# Editing a nanobody against a transcriptional regulator

We start with a nanobody of 118 residues that sits against its target, a transcriptional regulator, using its CDR1 and CDR3 loops and part of its framework. Every structure and binding effect here is computed, and none is measured.

The target: MSHRTPTDILVLHAVRVLGYAETARIAARFALPAEIAAEHLLDAQARGWVSHTAFAGDSGWSLTETGKMQGERLLAAELDRYGTRAVVVQVHRDFLPHNVTVADACTAWQLAEIGIGEDTGTIDETITRLAAAAHALAELEARLVAEMDRFAGYHQRFAYALERARTDPAWITATDRDSCHRVWFEFHEDLIASLGLTR

The starting nanobody: QVQLVESGGGLVQPGGSLRLSCAASGFIFPFYDMNWYRQVPGQGLEWVTSIYADGSTSYADSVKGRFTVSRDNPKSTVSLQMNSLKPEDTGVYYCMAVSVHLPGLGHWGQGTQVTVSS

Computed backbone of the complex, before any changes:
Amino acid sequence: MSHRTPTDILVLHAVRVLGYAETARIAARFALPAEIAAEHLLDAQARGWVSHTAFAGDSGWSLTETGKMQGERLLAAELDRYGTRAVVVQVHRDFLPHNVTVADACTAWQLAEIGIGEDTGTIDETITRLAAAAHALAELEARLVAEMDRFAGYHQRFAYALERARTDPAWITATDRDSCHRVWFEFHEDLIASLGLTR
Amino acid sequence: QVQLVESGGGLVQPGGSLRLSCAASGFIFPFYDMNWYRQVPGQGLEWVTSIYADGSTSYADSVKGRFTVSRDNPKSTVSLQMNSLKPEDTGVYYCMAVSVHLPGLGHWGQGTQVTVSS
């Protein structure tokens, strides 16, 4: 039986996995009504768990250190309540070799794109390596979603970005969209937050 | 748009000094750790120094005591003072920014050439 995460936890967790995001994006992350997400963000702000900042026409919410600790406590309690910790631990262990591949591929591409160092990565080589990671992500996500609904969607978002990257390479690492790297980073952050780990 | 623009590179004799600057725009500068990397001819990319959002610094052993990194948050700039330069310091120096809120994803500048004559 796949468990549903409470809305207040999902809002705080959306801030964690997105890093820095406006209310609309936080709400969209888990398909929440924008008004509901906004109310929870204001409550979290009042508790000192999130802060809202604006700079140079950009604005958004981010976690405070207290909010990071509270979010990890809530997620740990969720895993214990549903008895799902062992599955998440196993997925994290199986994830790590693929993370090395994705990190190396994205780094090599980013450096090649801006002309740093020797040409060690082509767009075709990068897409090939990321396609292998997409297959792994689908399997890892399926194991998590069998236990908890909140883990759904990473493979679909990653695969979409990868398909877009075939004609627009910005979809590999760009920070202004759900690029391959950004979606993969979110997945890793979700595992880290769930298990209370450090990178 | 995120931009990092390095400047201040040039040709200098061994024992000389240079001051590099990196002008940042398009992000909330105080929330970023700032880094200097260098590409030495025929070698890979080498980390040189970091100045963190909280103002603390770290240095690679090869430059410790000779290089000083600093940041000016109001001007959105980071600087690298390089003293007692050696031929081994020759390379292209890159500024790199990493968000404290989304670590692991960096923004890179175009680089500035530093040449220390043999």

Numbering is sequential along each chain, with no antibody scheme. In CDR1, Ile28 rests on the target's Tyr20 and Phe55, and Phe31 on its Thr53. CDR3 spans the target's Gly19, Gln110, Thr175, His181 and Phe185, while framework residues gather around its Ile116. Each step edits the working design, the best we have so far.

## Phe31 to Trp and Gly106 to Lys

The variant with Phe31 to Trp and Gly106 to Lys has lower predicted affinity than the starting design. Phe31 touched the target's Thr53, and the Gly106 backbone hydrogen-bonded to its Gln110. With both side chains enlarged, no reliable binding arrangement emerges. We cannot tell which edit is responsible, and we keep neither.

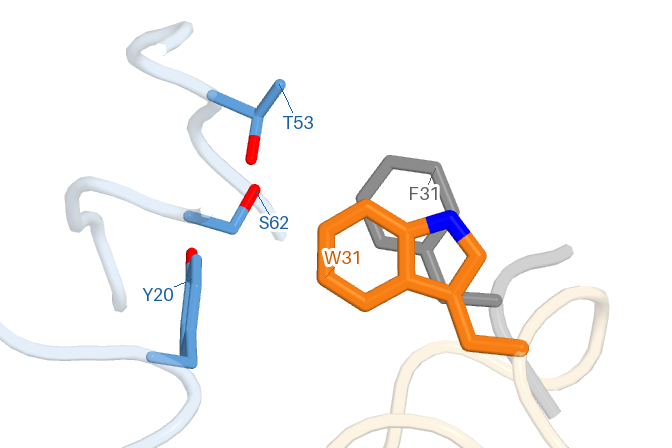
Phe31 to Trp, with the old side chain gray, the new one orange, and target residues Tyr20, Thr53 and Ser62 blue. The close-ups each come from a single predicted structure, whose polar contacts are dashed; a bond that most other predictions lack is treated as absent in the text.

## Phe27 to Arg

Computed affinity following Phe27 to Arg turns out about the same. Phenylalanine only grazed the target's Phe55, and arginine lies against its Ala56. Elsewhere, Leu105 gains the target's Gln110 and Ile28 loses its Tyr20. This looks like an even trade, and Phe27 stays.

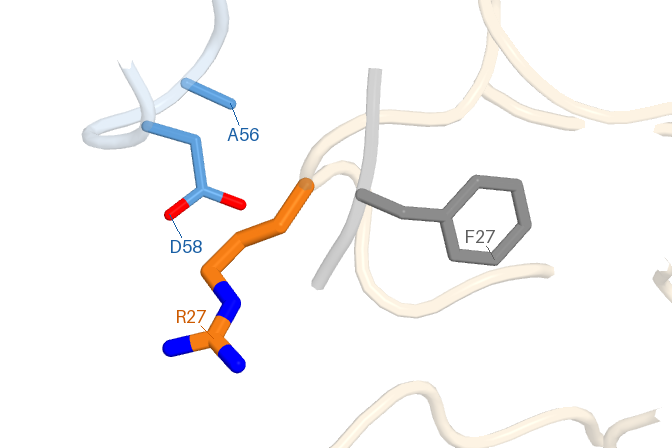
Phe27 to Arg, with target residues Ala56 and Asp58.

## Phe31 to Tyr and Leu105 to Gly

Together, Phe31 to Tyr and Leu105 to Gly sharply reduce predicted affinity. The old side chains met the target's Thr53 and His181 respectively, but this variant cannot be placed with confidence. Removing the leucine side chain could cost packing and loosen CDR3, though the pair leaves the cause open. We drop both.

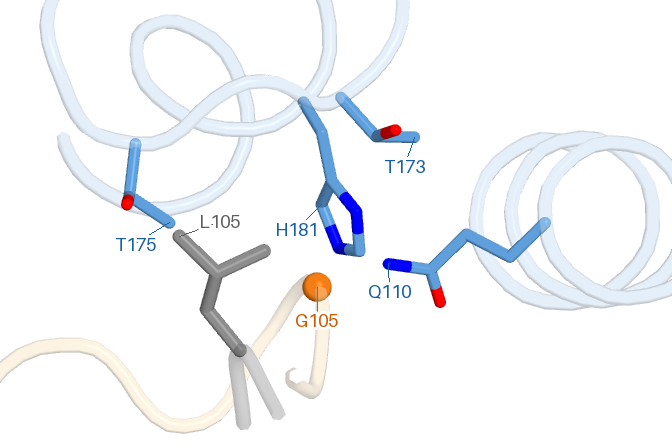
Leu105 to Gly, with target residues Gln110, Thr173, Thr175 and His181.

## Ile28 to Val and His101 to Phe

With Ile28 to Val and His101 to Phe, modelled affinity is higher than the working design's. Val28 keeps the target's Tyr20 and Phe55 and adds its Asp58. Histidine touched the target's Gly19, whereas Phe101 also covers its Tyr20 and Ser62. A less polar ring plausibly suits that glycine and its aromatic neighbour, but the credit belongs to the pair, and both go forward.

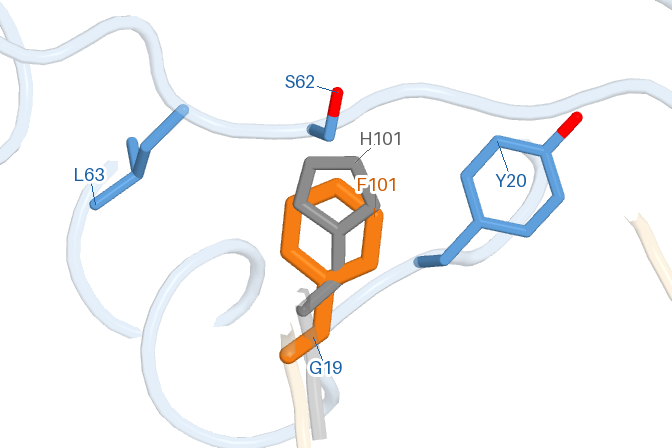
His101 to Phe, with target residues Gly19, Tyr20, Ser62 and Leu63.

## Leu102 to Phe

After Leu102 to Phe, predicted affinity is essentially unchanged. Leucine leaned on the target's Phe185, and the ring also reaches its Leu18 and Arg182, while Val28 loses the target's Tyr20. The wider reach brings no clear benefit, so we keep leucine.

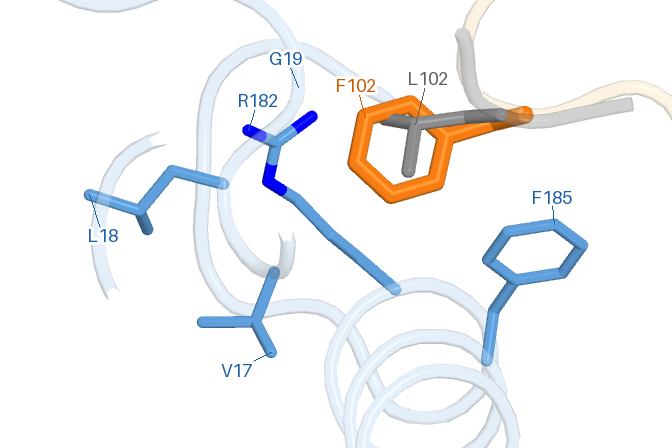
Leu102 to Phe, with target residues Leu18, Arg182 and Phe185.

## Phe101 to Thr

The Phe101 to Thr edit greatly reduces expected affinity. The ring covered the target's Gly19, Tyr20 and Ser62, and with threonine there is no dependable model of the complex. A short, polar side chain probably cannot span that surface. Phe101 stays.

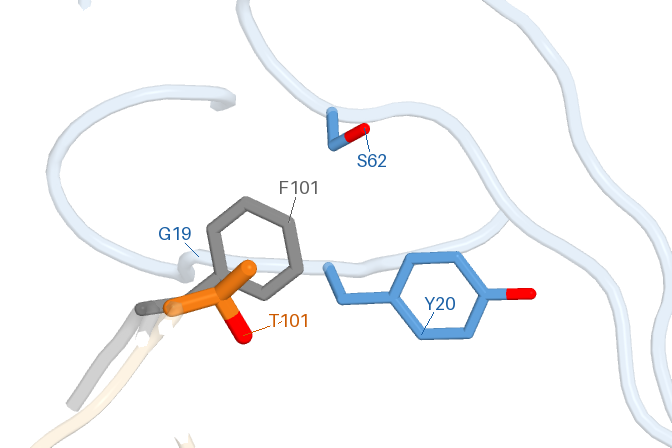
Phe101 to Thr, with target residues Gly19, Tyr20 and Ser62.

## Leu102 to Tyr and His107 to Asn

The variant carrying Leu102 to Tyr and His107 to Asn has higher predicted affinity than the working design. Tyr102 keeps the target's Phe185, adds its Thr175, His181 and Arg182, and hydrogen-bonds to His181 and the Arg182 backbone. Asn107 makes a hydrogen bond to the target's Thr175, where histidine simply rested. Either edit could be helping, and we carry both forward.

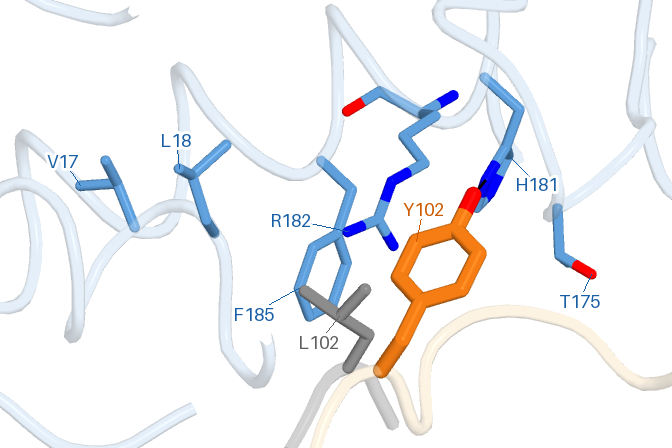
Leu102 to Tyr, with target residues Thr175, His181, Arg182 and Phe185.

## Gly106 to Pro

Modelled affinity following Gly106 to Pro turns out higher. The backbone hydrogen bond to the target's Gln110 survives, and nearby contacts shift. Tyr102 leaves the target's Thr175, settles against its Leu18, and hydrogen-bonds to that residue's backbone and to the target's Arg182. Leu105 loses the target's Gln110 and Thr173. Proline restricts the backbone, so it may hold CDR3 nearer its bound shape. Pro106 joins the working design.

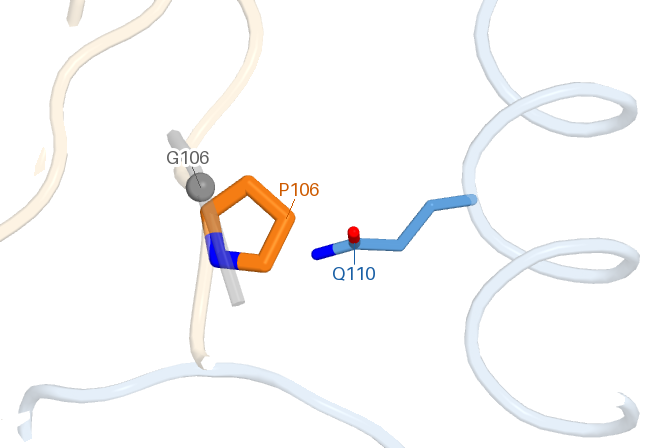
Gly106 to Pro, with target residue Gln110.

## Asn107 to His

The Asn107 to His edit reduces predicted affinity. The hydrogen bond to the target's Thr175 reverts to simple contact, and among other shifts, the binder's Gln1 loses its backbone hydrogen bond to the target's Asp176. This reversal isolates position 107 and suggests that a compact amide partners the threonine better. We keep Asn107.

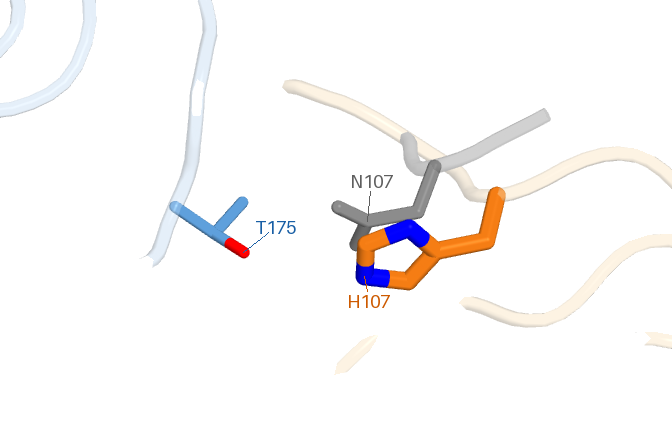
Asn107 to His, with target residue Thr175.

## Phe101 to Leu

For Phe101 to Leu, computed affinity is far below the working design's. Leucine still touches the target's Tyr20 and Ser62 but misses its Gly19, and hydrogen bonds elsewhere to the target's Asp176 and Leu18 disappear. Being hydrophobic is apparently not enough here, and a broad, flat ring seems to matter. Phe101 remains.

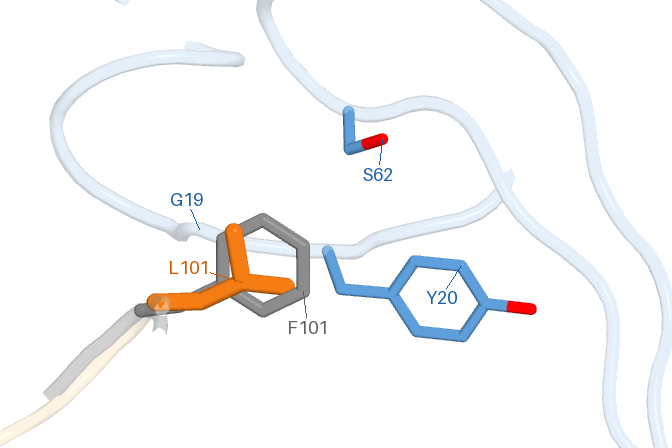
Phe101 to Leu, with target residues Gly19, Tyr20 and Ser62.

## Asn107 to Gly

Predicted affinity after Asn107 to Gly comes out much lower. The hydrogen bond to the target's Thr175 goes, and glycine makes no lasting contact in its place. Leu105 also loses that threonine, and Gln1 loses its bond to the target's Asp176. Asparagine may therefore steady its surroundings as well, and we retain it.

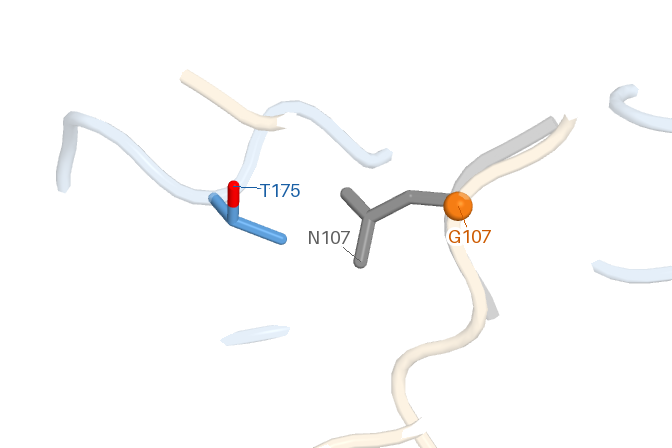
Asn107 to Gly, with target residue Thr175.

## Leu105 to Val

The Leu105 to Val edit strongly reduces modelled affinity. Valine keeps the target's Thr175, His181 and Phe185 but loses its Arg182, and the binder's Gln39 slips off the target's Ile116. These modest changes hardly explain so large a drop, although a shorter side chain that branches near the backbone may fit less snugly. Leu105 stays.

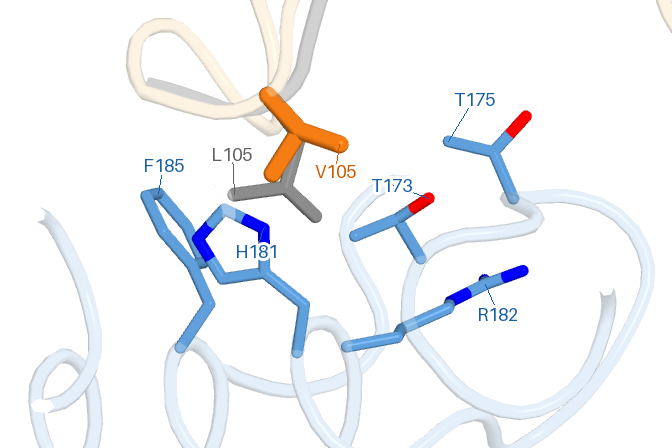
Leu105 to Val, with target residues Thr175, His181, Arg182 and Phe185.

## Tyr102 to Pro

The Tyr102 to Pro variant has far lower expected affinity than the working design. Tyrosine engaged the target's Leu18, Arg182 and Phe185, but now no trustworthy placement is found. Proline's constraint may distort this part of the loop, and we set the edit aside.

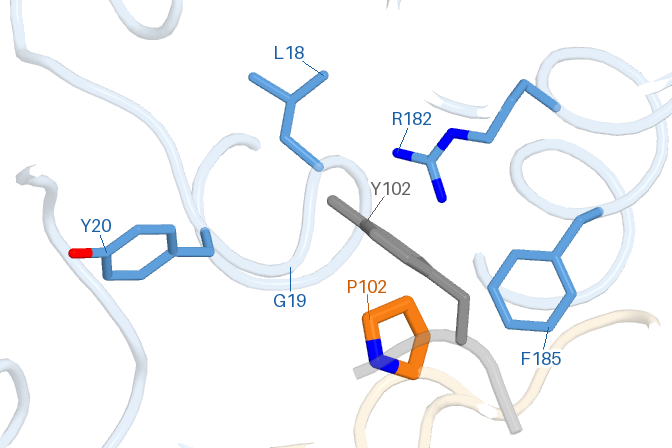
Tyr102 to Pro, with target residues Leu18, Arg182 and Phe185.

## Tyr102 to Leu

Computed affinity following Tyr102 to Leu turns out higher. Leucine gives up the packing and hydrogen bonds with the target's Leu18 and Arg182, keeping only its Phe185, so the contacts do not explain the gain. The result suggests that Asn107 drove the earlier paired improvement, although Pro106 has arrived since. Leu102 returns to the working design.

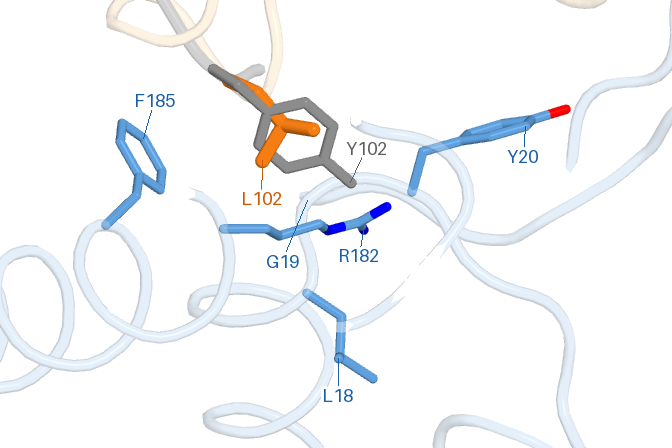
Tyr102 to Leu, with target residues Leu18, Arg182 and Phe185.

## Val28 to Ile and Leu102 to Asp

Combining Val28 to Ile with Leu102 to Asp greatly reduces predicted affinity. Position 28 still meets the target's Tyr20, Phe55 and Asp58, and position 102 its Phe185. Drawing a charged carboxylate out of water to face a nonpolar ring is the likelier cost, but neither edit is tested alone. We keep neither.

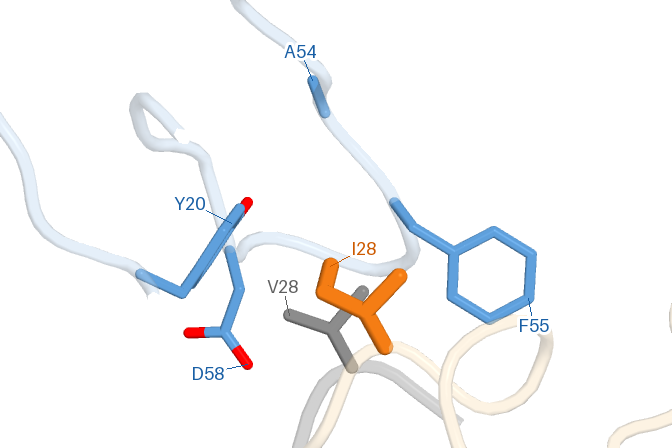
Val28 to Ile, with target residues Tyr20, Ala54, Phe55 and Asp58.

## Phe31 to Leu

With Phe31 to Leu, modelled affinity is similar to the working design's. Phenylalanine now touches the target's Tyr20 and Thr53, and leucine keeps only Tyr20, suggesting that the threonine contact adds little. Phe31 stays.

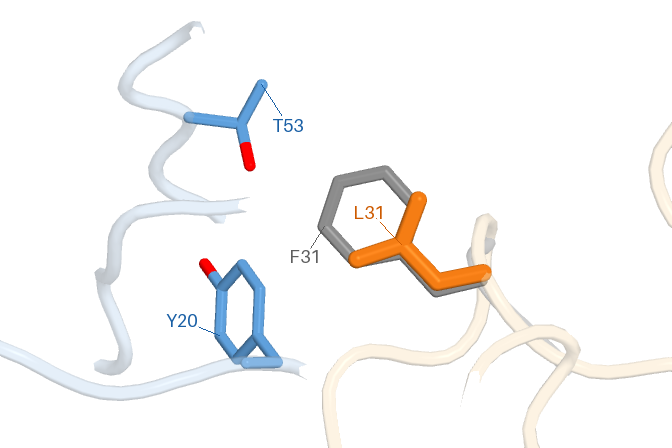
Phe31 to Leu, with target residues Tyr20 and Thr53.

## The resulting design and what the target wants

The best design overall: QVQLVESGGGLVQPGGSLRLSCAASGFVFPFYDMNWYRQVPGQGLEWVTSIYADGSTSYADSVKGRFTVSRDNPKSTVSLQMNSLKPEDTGVYYCMAVSVFLPGLPNWGQGTQVTVSS

It carries Ile28 to Val, His101 to Phe, Gly106 to Pro and His107 to Asn. It is predicted to bind far better than the starting design, and its interface is modelled with confidence.

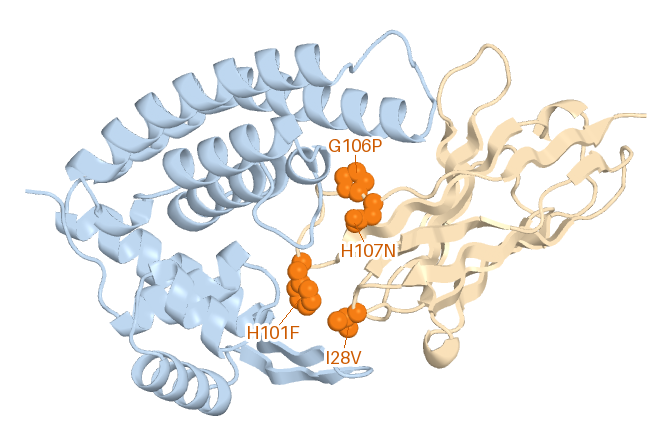
The final complex, with the target pale blue, the binder pale orange, and side chains that differ from the start as orange spheres.

So what does this target want? The clearest preferences lie in CDR3. The predictions favor a flat, nonpolar ring at 101, over the target's Gly19, Tyr20 and Ser62. They favor leucines at 102 and 105 against the target helix bearing Phe185, with some tolerance for a ring at 102. They also favor proline at 106, whose backbone bonds to the target's Gln110, and asparagine at 107 as a hydrogen-bond partner for its Thr175.

Around that core, the binder's Val28, Pro30 and Phe31 present a nonpolar surface to the target's Tyr20 and Phe55, with leucine serving about equally at 31. The framework's Gln39, Tyr94 and Trp108, never edited here, meet the target between Gln110 and Ile116.

The predictions argue against shrinking 101 or 105, against glycine or histidine at 107, and against proline or, less certainly, a negative charge at 102. They also give no reason to chase extra contacts for their own sake, since at 102 they prefer leucine to a tyrosine that touches more of the target.